Mutating a minibinder against UPF0102 protein TWT_455

The target is UPF0102 protein TWT_455 from Tropheryma whipplei.

Target sequence: MTHDVSKYALGRIAEDKACDYLSVNGYIVLDRNWYCRFGELDIIARKNGVIVAVEVKGGKRNADYPICNITVKKLSKLTFLLKAWLHENKLNEFCIDLRIDAISVTFIPELQIRHFVGIL

Starting binder sequence: ELTERERLLAFAKSYLRDTAAALRRARSEEEREEIRRERLEYDGQYFVERFREFGEAALDRFLRLKEEAERQ

Predicted complex (target, then binder):
Amino acid sequence: MTHDVSKYALGRIAEDKACDYLSVNGYIVLDRNWYCRFGELDIIARKNGVIVAVEVKGGKRNADYPICNITVKKLSKLTFLLKAWLHENKLNEFCIDLRIDAISVTFIPELQIRHFVGIL
Amino acid sequence: ELTERERLLAFAKSYLRDTAAALRRARSEEEREEIRRERLEYDGQYFVERFREFGEAALDRFLRLKEEAERQ
Repeated sequence: MTHDVSKYALGRIAEDKACDYLSVNGYIVLDRNWYCRFGELDIIARKNGVIVAVEVKGGKRNADYPICNITVKKLSKLTFLLKAWLHENKLNEFCIDLRIDAISVTFIPELQIRHFVGIL
Repeated sequence: ELTERERLLAFAKSYLRDTAAALRRARSEEEREEIRRERLEYDGQYFVERFREFGEAALDRFLRLKEEAERQ
């Protein structure tokens, strides 16, 4: 079980690092690990009138992290989930700009955070 | 100020409009069937559950909108 716990722990640490990064860069984190029976969102944050769902990928090494290859199908799903989050929070998409971002967090040889803004 | 029902309807219409556009752009019947299954059948249950709380008339309105989106 140590193997599975290590990967799970890396994922949680990566999410914490992503939240710290977003806060330092002027985002307000609104929610984390939001879940409904149709899926989940890692981080939901706001900056300058834009609400952003941030997909977080944690890994050991940065060498080959293909964040920019998120499929149109996955992007559509994340967009649906973000709009559902808006509804559950009594917000209206007509008054709010929405965006999907990705953050990769890698630890070897050193901590590296890469923020991919607007991955559409 | 929009009511909860009005916000839900706006969300549903936006989602169905995007789904209809995806069905029109699909290049194969296999792709269209995947869109129907994943969006209309599975994700669509979100709206069925929410509209049912507002009563039979509200649910019926959503189901008719969904049927129109299925036709493209």

All structures and outcomes here are computed predictions, and none has been confirmed by experiment.

1. In the binder's first helix, Ala10 rests against the target's Phe94. Is Ala10Leu predicted to compromise recognition of the target? Result: Yes, severely, and the starting sequence remains the working design. The variant has no reliable modelled placement on the target. Leucine is a chemically reasonable partner for an aromatic ring, so the contacts do not explain the loss.

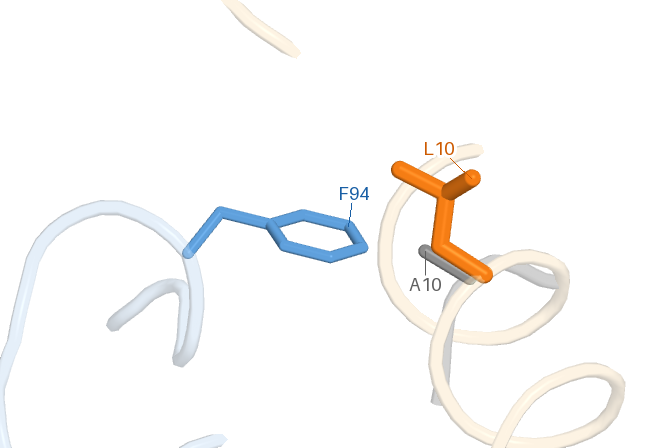
Ala10Leu near the target's Phe94, overlaid on the earlier pose, with the old side chain gray, the new one orange and target residues blue. Throughout, dashed lines are the polar contacts of just the one model drawn; the text follows the consensus of the predictions, so the two can differ.

2. Tyr42, in the second helix, hydrogen-bonds to the backbone of the target's Arg37 and lies against its Phe38. Ala57, Arg61 and Leu63, in the third helix, make no lasting target contact. Is the Tyr42Ile/Ala57Gly/Arg61Glu/Leu63Glu variant expected to retain less affinity than the working design? Result: No, it is predicted to hold more, and it becomes the working design. Ile42 loses the hydrogen bond and only grazes Phe38, while the other three stay clear of the target. The tyrosine is evidently dispensable, but no new contact accounts for the gain.

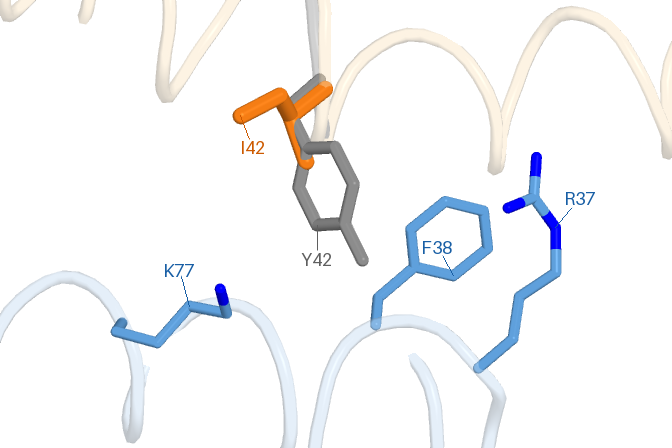
Tyr42Ile with the target's Arg37, Phe38 and Lys77.

3. Ser14, in the first helix, lightly touches the target's Lys83 and Glu93. How does Ser14Ala change predicted affinity? Result: It lowers it sharply, and the serine stays. Ala14 keeps no consistent contact with the target. The mutation removes only a hydroxyl, which hydrogen-bonds to both charged residues in the starting model, so this small polar group probably matters more than its light touch suggests.

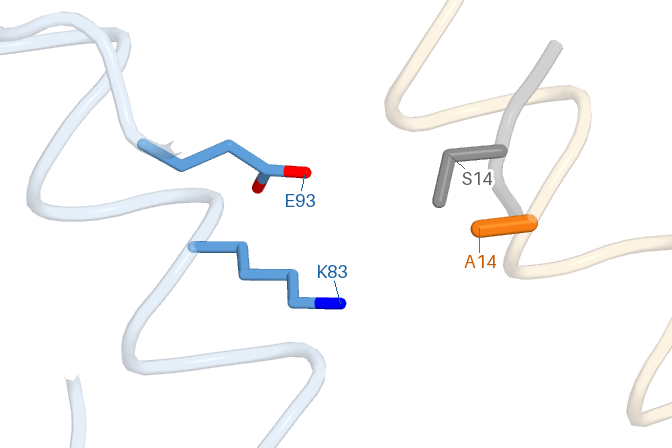
Ser14Ala with the target's Lys83 and Glu93.

4. Leu2, in the binder's opening loop, brushes the target's Asn92. In the second helix, Asp43 forms a salt bridge with Lys77 and touches Phe80, while Tyr46 lies against Phe38, Phe80 and Ala84 and hydrogen-bonds to Glu88. How does modelled binding shift, if at all, with Leu2Tyr/Asp43Ser/Tyr46Pro? Result: It shifts far downward, and the variant is dropped. No dependable complex emerges. Serine cannot form the salt bridge, and proline both removes the aromatic ring and tends to break helices, so either could be responsible.

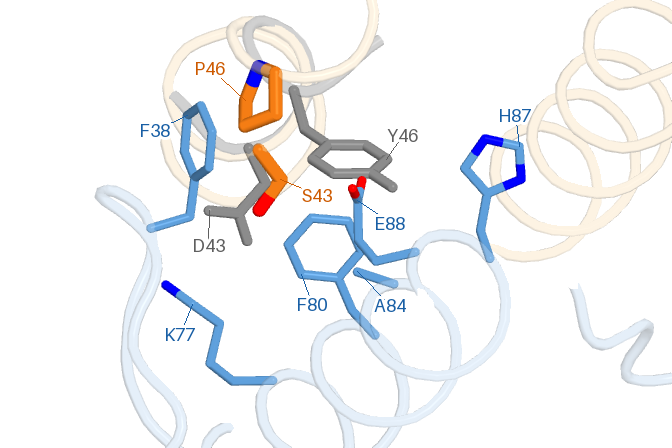
Tyr46Pro and Asp43Ser overlaid on the earlier pose, with the target's Phe38, Lys77, Phe80, Ala84, His87 and Glu88.

5. Tyr15, in the first helix, leans on the target's Phe80. In the second, Glu38 lies along the target's Lys73, and Val48 has no regular target contact. Is Tyr15Phe/Glu38Gln/Val48Lys predicted to compromise recognition? Result: Yes, greatly, so the working design stands. The variant's position on the target is uncertain. The first two mutations preserve side-chain shape, whereas Val48Lys replaces a hydrophobic residue with a charged one and might disturb the binder's own fold, though this round cannot separate them.

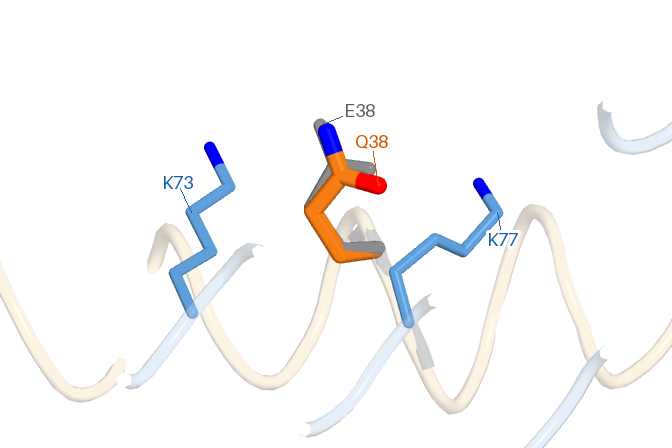
Glu38Gln overlaid on the earlier pose, with the target's Lys73 and Lys77.

6. Gln45, in the second helix, sits against Phe38 in a target loop. Is the Gln45Arg variant expected to retain less affinity than the working design? Result: Yes, far less by prediction, and the glutamine is kept. The variant finds no trustworthy binding position. Arginine is longer and would bring positive charge near the target's Arg37, so crowding or repulsion is a plausible cause.

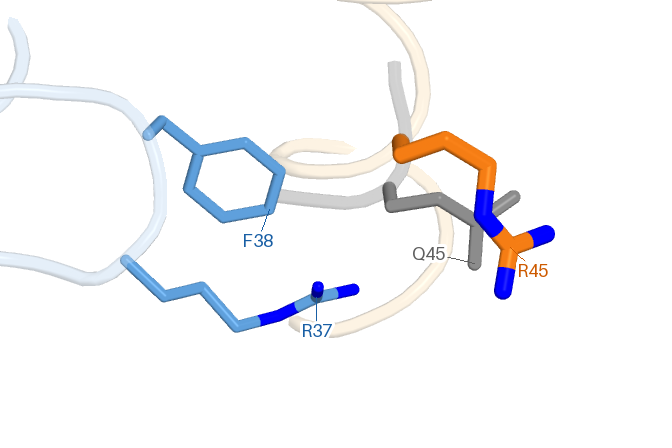
Gln45Arg with the target's Arg37 and Phe38.

7. The binder's Tyr15 touches the target's Phe80, Glu34 in the second helix forms a salt bridge with Lys73, and Glu38 rests on that same lysine. Tyr46 meets Phe38, Phe80, Ala84 and Glu88. How does Tyr15Glu/Glu34Ile/Glu38Phe/Tyr46Ala change predicted affinity? Result: It lowers it greatly, and none of the mutations is kept. The modelled docking becomes unreliable. Phe80 loses aromatic partners while Lys73 gains hydrophobic neighbors in place of acidic ones, and both mismatches could contribute.

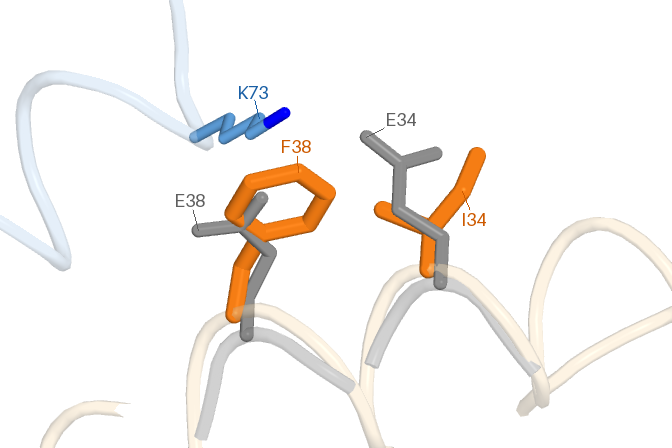
Glu34Ile and Glu38Phe overlaid on the earlier pose, with the target's Lys73.

8. Glu4, near the start of the first helix, just reaches the target's His87. Which way, if any, does modelled binding shift with Glu4Phe? Result: Steeply downward, so Glu4 stays. The variant cannot be placed with confidence. So faint an original contact explains little, although a hydrophobic ring may be ill suited to a site near the target's charged Glu88 and Lys90.

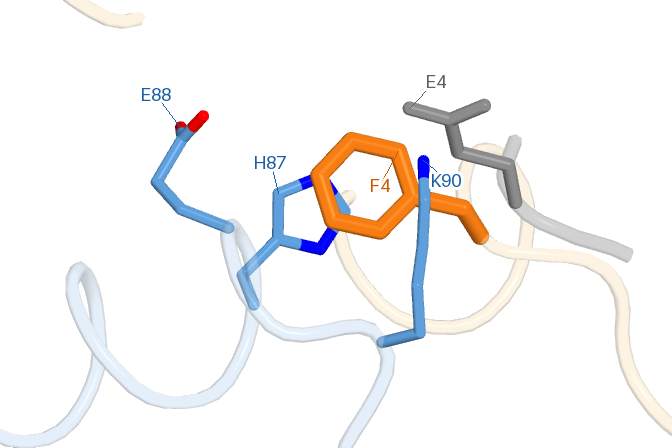
Glu4Phe overlaid on the earlier pose, with the target's His87, Glu88 and Lys90.

9. The binder's Leu2 brushes the target's Asn92, and Arg7 in the first helix lies against it. Phe11, a turn further on, contacts Phe80, Lys83 and Ala84, while Arg39 in the second helix hydrogen-bonds to Ser76. Is Leu2Met/Arg7Gln/Phe11Glu/Arg39Ala predicted to compromise recognition? Result: Yes, badly, and the working design is unchanged. No convincing complex forms in the model. Phe11Glu is the leading suspect because it puts a charge on a largely nonpolar patch, but it is not tested alone.

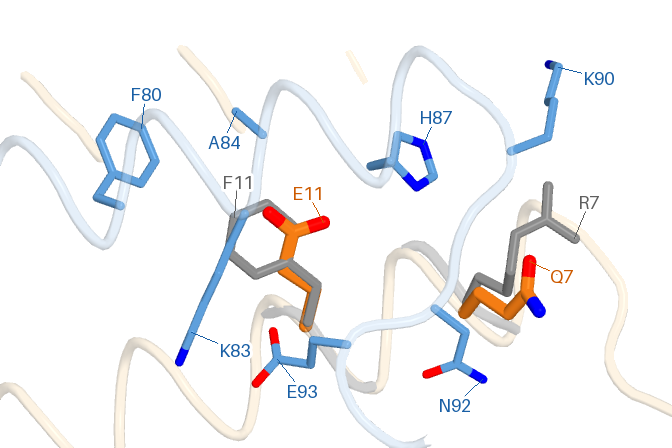
Phe11Glu and Arg7Gln overlaid on the earlier pose, with the target's Phe80, Lys83, Ala84, His87, Lys90, Asn92 and Glu93.

10. The binder's Phe11 covers the target's Phe80, Lys83 and Ala84, and Ser14 skims Lys83 and Glu93. Glu34 pairs with Lys73, while Asp43 pairs with Lys77 and touches Phe80. Is the Phe11Leu/Ser14Tyr/Glu34Asp/Asp43Tyr variant expected to retain less affinity than the working design? Result: Yes, much less in the model, and it is set aside. Its placement is too uncertain to assign contacts. Tyrosines may crowd the sites of the small serine and aspartate, and the charge pairing with Lys77 is forfeited. The smaller side chains at 11 and 34 may also fall short of their partners.

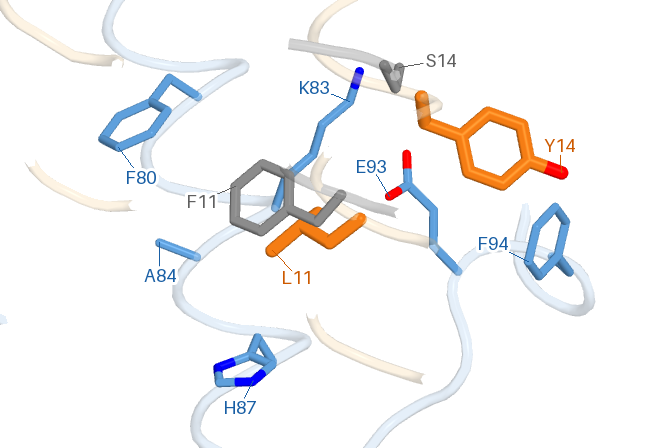
Phe11Leu and Ser14Tyr with the target's Phe80, Lys83, Ala84, His87, Glu93 and Phe94.

11. Leu8, in the first helix, nestles against the target's His87. How does Leu8Phe change predicted affinity? Result: It lowers it substantially, and the leucine is retained. The variant has no well-defined modelled pose. Both residues are hydrophobic, so the likely problem is shape, with a broad, rigid ring fitting less well than a branched chain.

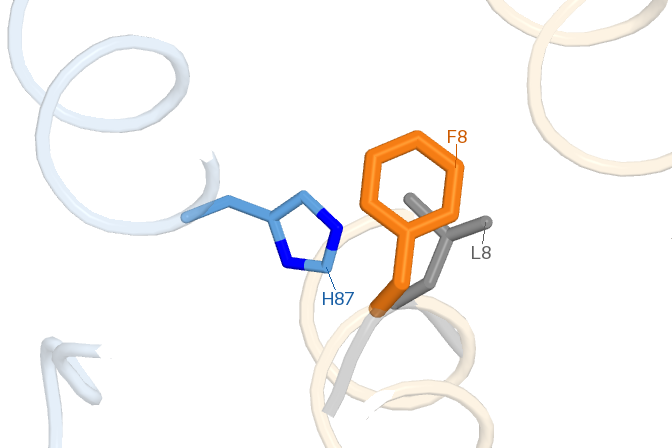
Leu8Phe overlaid on the earlier pose, with the target's His87.

12. Arg25, late in the first helix, has no persistent contact with the target. How does modelled binding shift, if at all, with Arg25Leu? Result: It shifts upward, and the mutation joins the working design. Leu25 also stays away from the target, so the effect is presumably indirect. It might steady the binder's fold or help by removing positive charge, since the target site is rich in lysine.

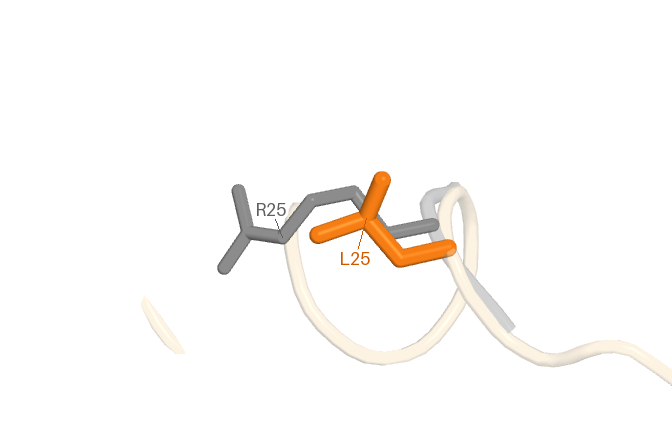
Arg25Leu, with no target residue close enough to be drawn.

13. The binder's Glu4 grazes the target's His87 and Leu8 presses against it, while Arg7 touches Asn92 and Glu34 forms a salt bridge with Lys73. Is Glu4Gln/Arg7Trp/Leu8Asn/Glu34Ala predicted to compromise recognition? Result: Yes, heavily, and the variant is discarded. It lacks a credible docked position. Losing the hydrophobic contact at 8, losing the charge at 34 and adding bulk at 7 are all possible causes.

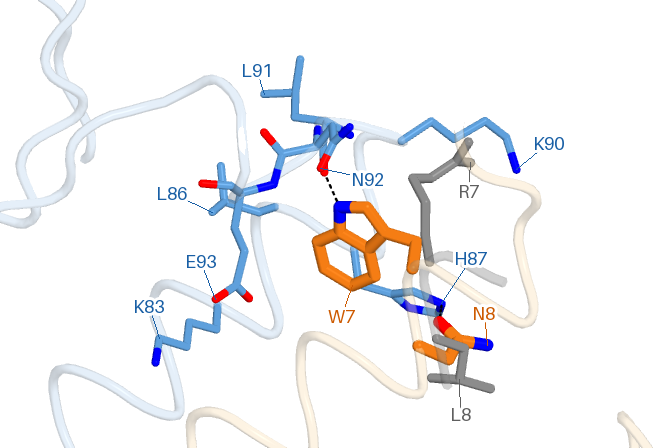
Arg7Trp and Leu8Asn with the target's Lys83, Leu86, His87, Lys90, Leu91, Asn92 and Glu93.

14. In the working design, Ala10 now has no stable target contact, Tyr15 rests on the target's Phe80, and Glu38 lies along Lys73 and forms a salt bridge with it. Is the Ala10Leu/Tyr15Phe/Glu38Gln variant expected to retain less affinity? Result: No, it is predicted to hold more, and all three mutations are carried forward. Leu10 reaches the target's Phe94, Phe15 keeps the contact with Phe80, and Gln38 stays against Lys73 without the salt bridge. Elsewhere, the binder's Asp18 gains a salt bridge with Lys83, and Arg7 leaves Asn92. Added hydrophobic packing may help, but no single mutation can be credited. Ala10Leu fares poorly in round 1, as do the other two alongside Val48Lys in round 5, so their value apparently depends on the surrounding sequence.

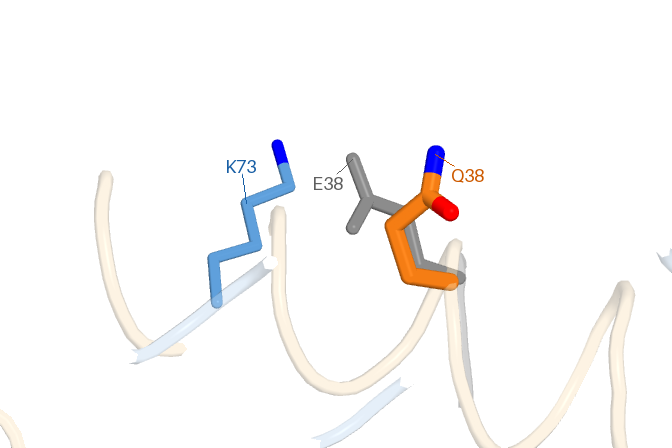
Glu38Gln with the target's Lys73.

15. The binder's Arg7 now lies against the target's Lys90, with their like charges close together, and Leu8 touches His87. Asp43 contacts Lys77 and Phe80, forming a salt bridge with the lysine, and Gln45 meets Phe38. How does Arg7Ile/Leu8Gln/Asp43Phe/Gln45Gly change predicted affinity? Result: It lowers it drastically, and the working design is kept. The model settles on no reliable arrangement. Any relief of repulsion at 7 is probably outweighed by the lost salt bridge, a polar residue at 8 or a helix-loosening glycine at 45.

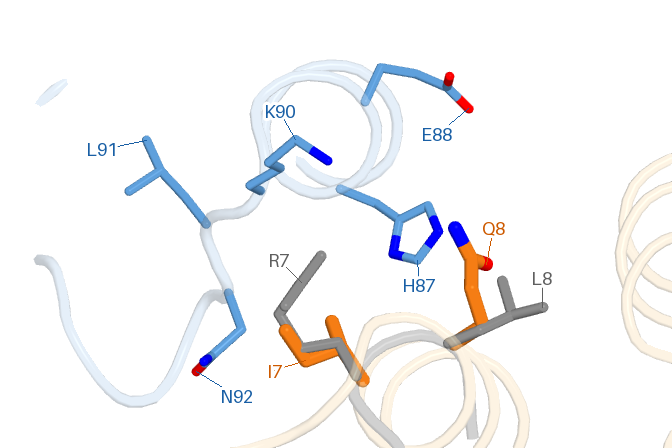
Arg7Ile and Leu8Gln overlaid on the earlier pose, with the target's His87, Glu88, Lys90, Leu91 and Asn92.

16. The binder's Tyr46 spans the target's Phe38, Phe80 and Ala84 and hydrogen-bonds to Glu88. Which way, if any, does modelled binding shift with Tyr46His? Result: Far downward, so the tyrosine stays. The variant's docking is uncertain. Histidine is shorter and more polar, and probably cannot both fill the hydrophobic site and reach Glu88. This single mutation also suggests that losing Tyr46 contributes to the drops in rounds 4 and 7.

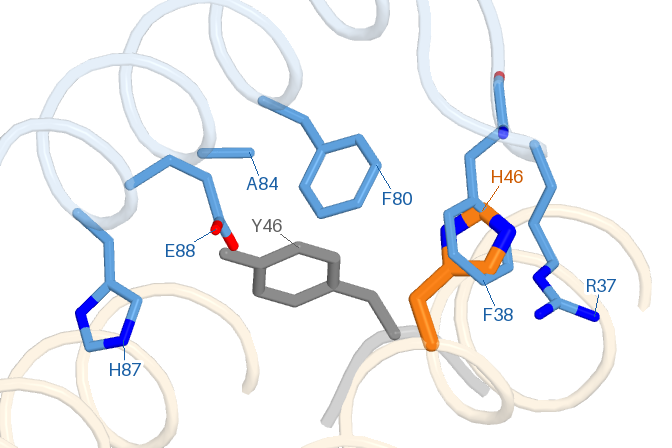
Tyr46His overlaid on the earlier pose, with the target's Arg37, Phe38, Phe80, Ala84, His87 and Glu88.

The best design overall comes from round 14 and carries Ala10Leu/Tyr15Phe/Arg25Leu/Glu38Gln/Tyr42Ile/Ala57Gly/Arg61Glu/Leu63Glu. It is predicted to bind far better than the starting design, with a confidently modelled interface.

Final binder sequence: ELTERERLLLFAKSFLRDTAAALRLARSEEEREEIRRQRLEIDGQYFVERFREFGEGALDEFERLKEEAERQ

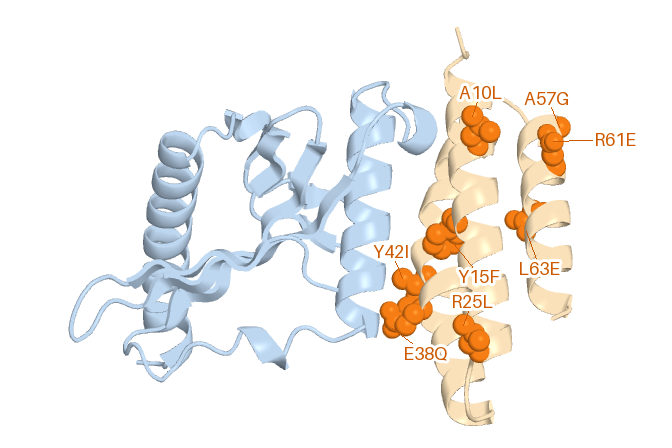
The whole final complex, with the target pale blue, the binder pale orange and side chains that differ from the start as orange spheres.

The predictions favor a binder that surrounds the target's Phe80 with aromatic residues at 11, 15, 46 and 47. Tyrosine suits 46, where it also reaches the target's Phe38 and Glu88, while 15 can do without a hydroxyl. Beside this core, they favor leucine at 8 against the target's His87, serine at 14 hydrogen-bonding to Glu93, and neutral glutamine at 45 against Phe38. Leucine at 10 against Phe94 and glutamine at 38 against Lys73 suit the final sequence but are not favored in every background.

Around the edge, the modelled interface pairs opposite charges: the binder's Asp18, Glu34, Asp43, Glu49 and Arg50 meet the target's Lys83, Lys73, Lys77, Arg37 and Glu88, respectively. None of these pairs is tested alone, but every variant that alters 34 or 43 fares much worse. The predictions argue against phenylalanine at 4 or 8, alanine at 14, arginine at 45 and smaller replacements for Tyr46, and, less directly, against charged residues in the aromatic core. They also favor attention to positions away from the target, where leucine at 25 helps without making any contact.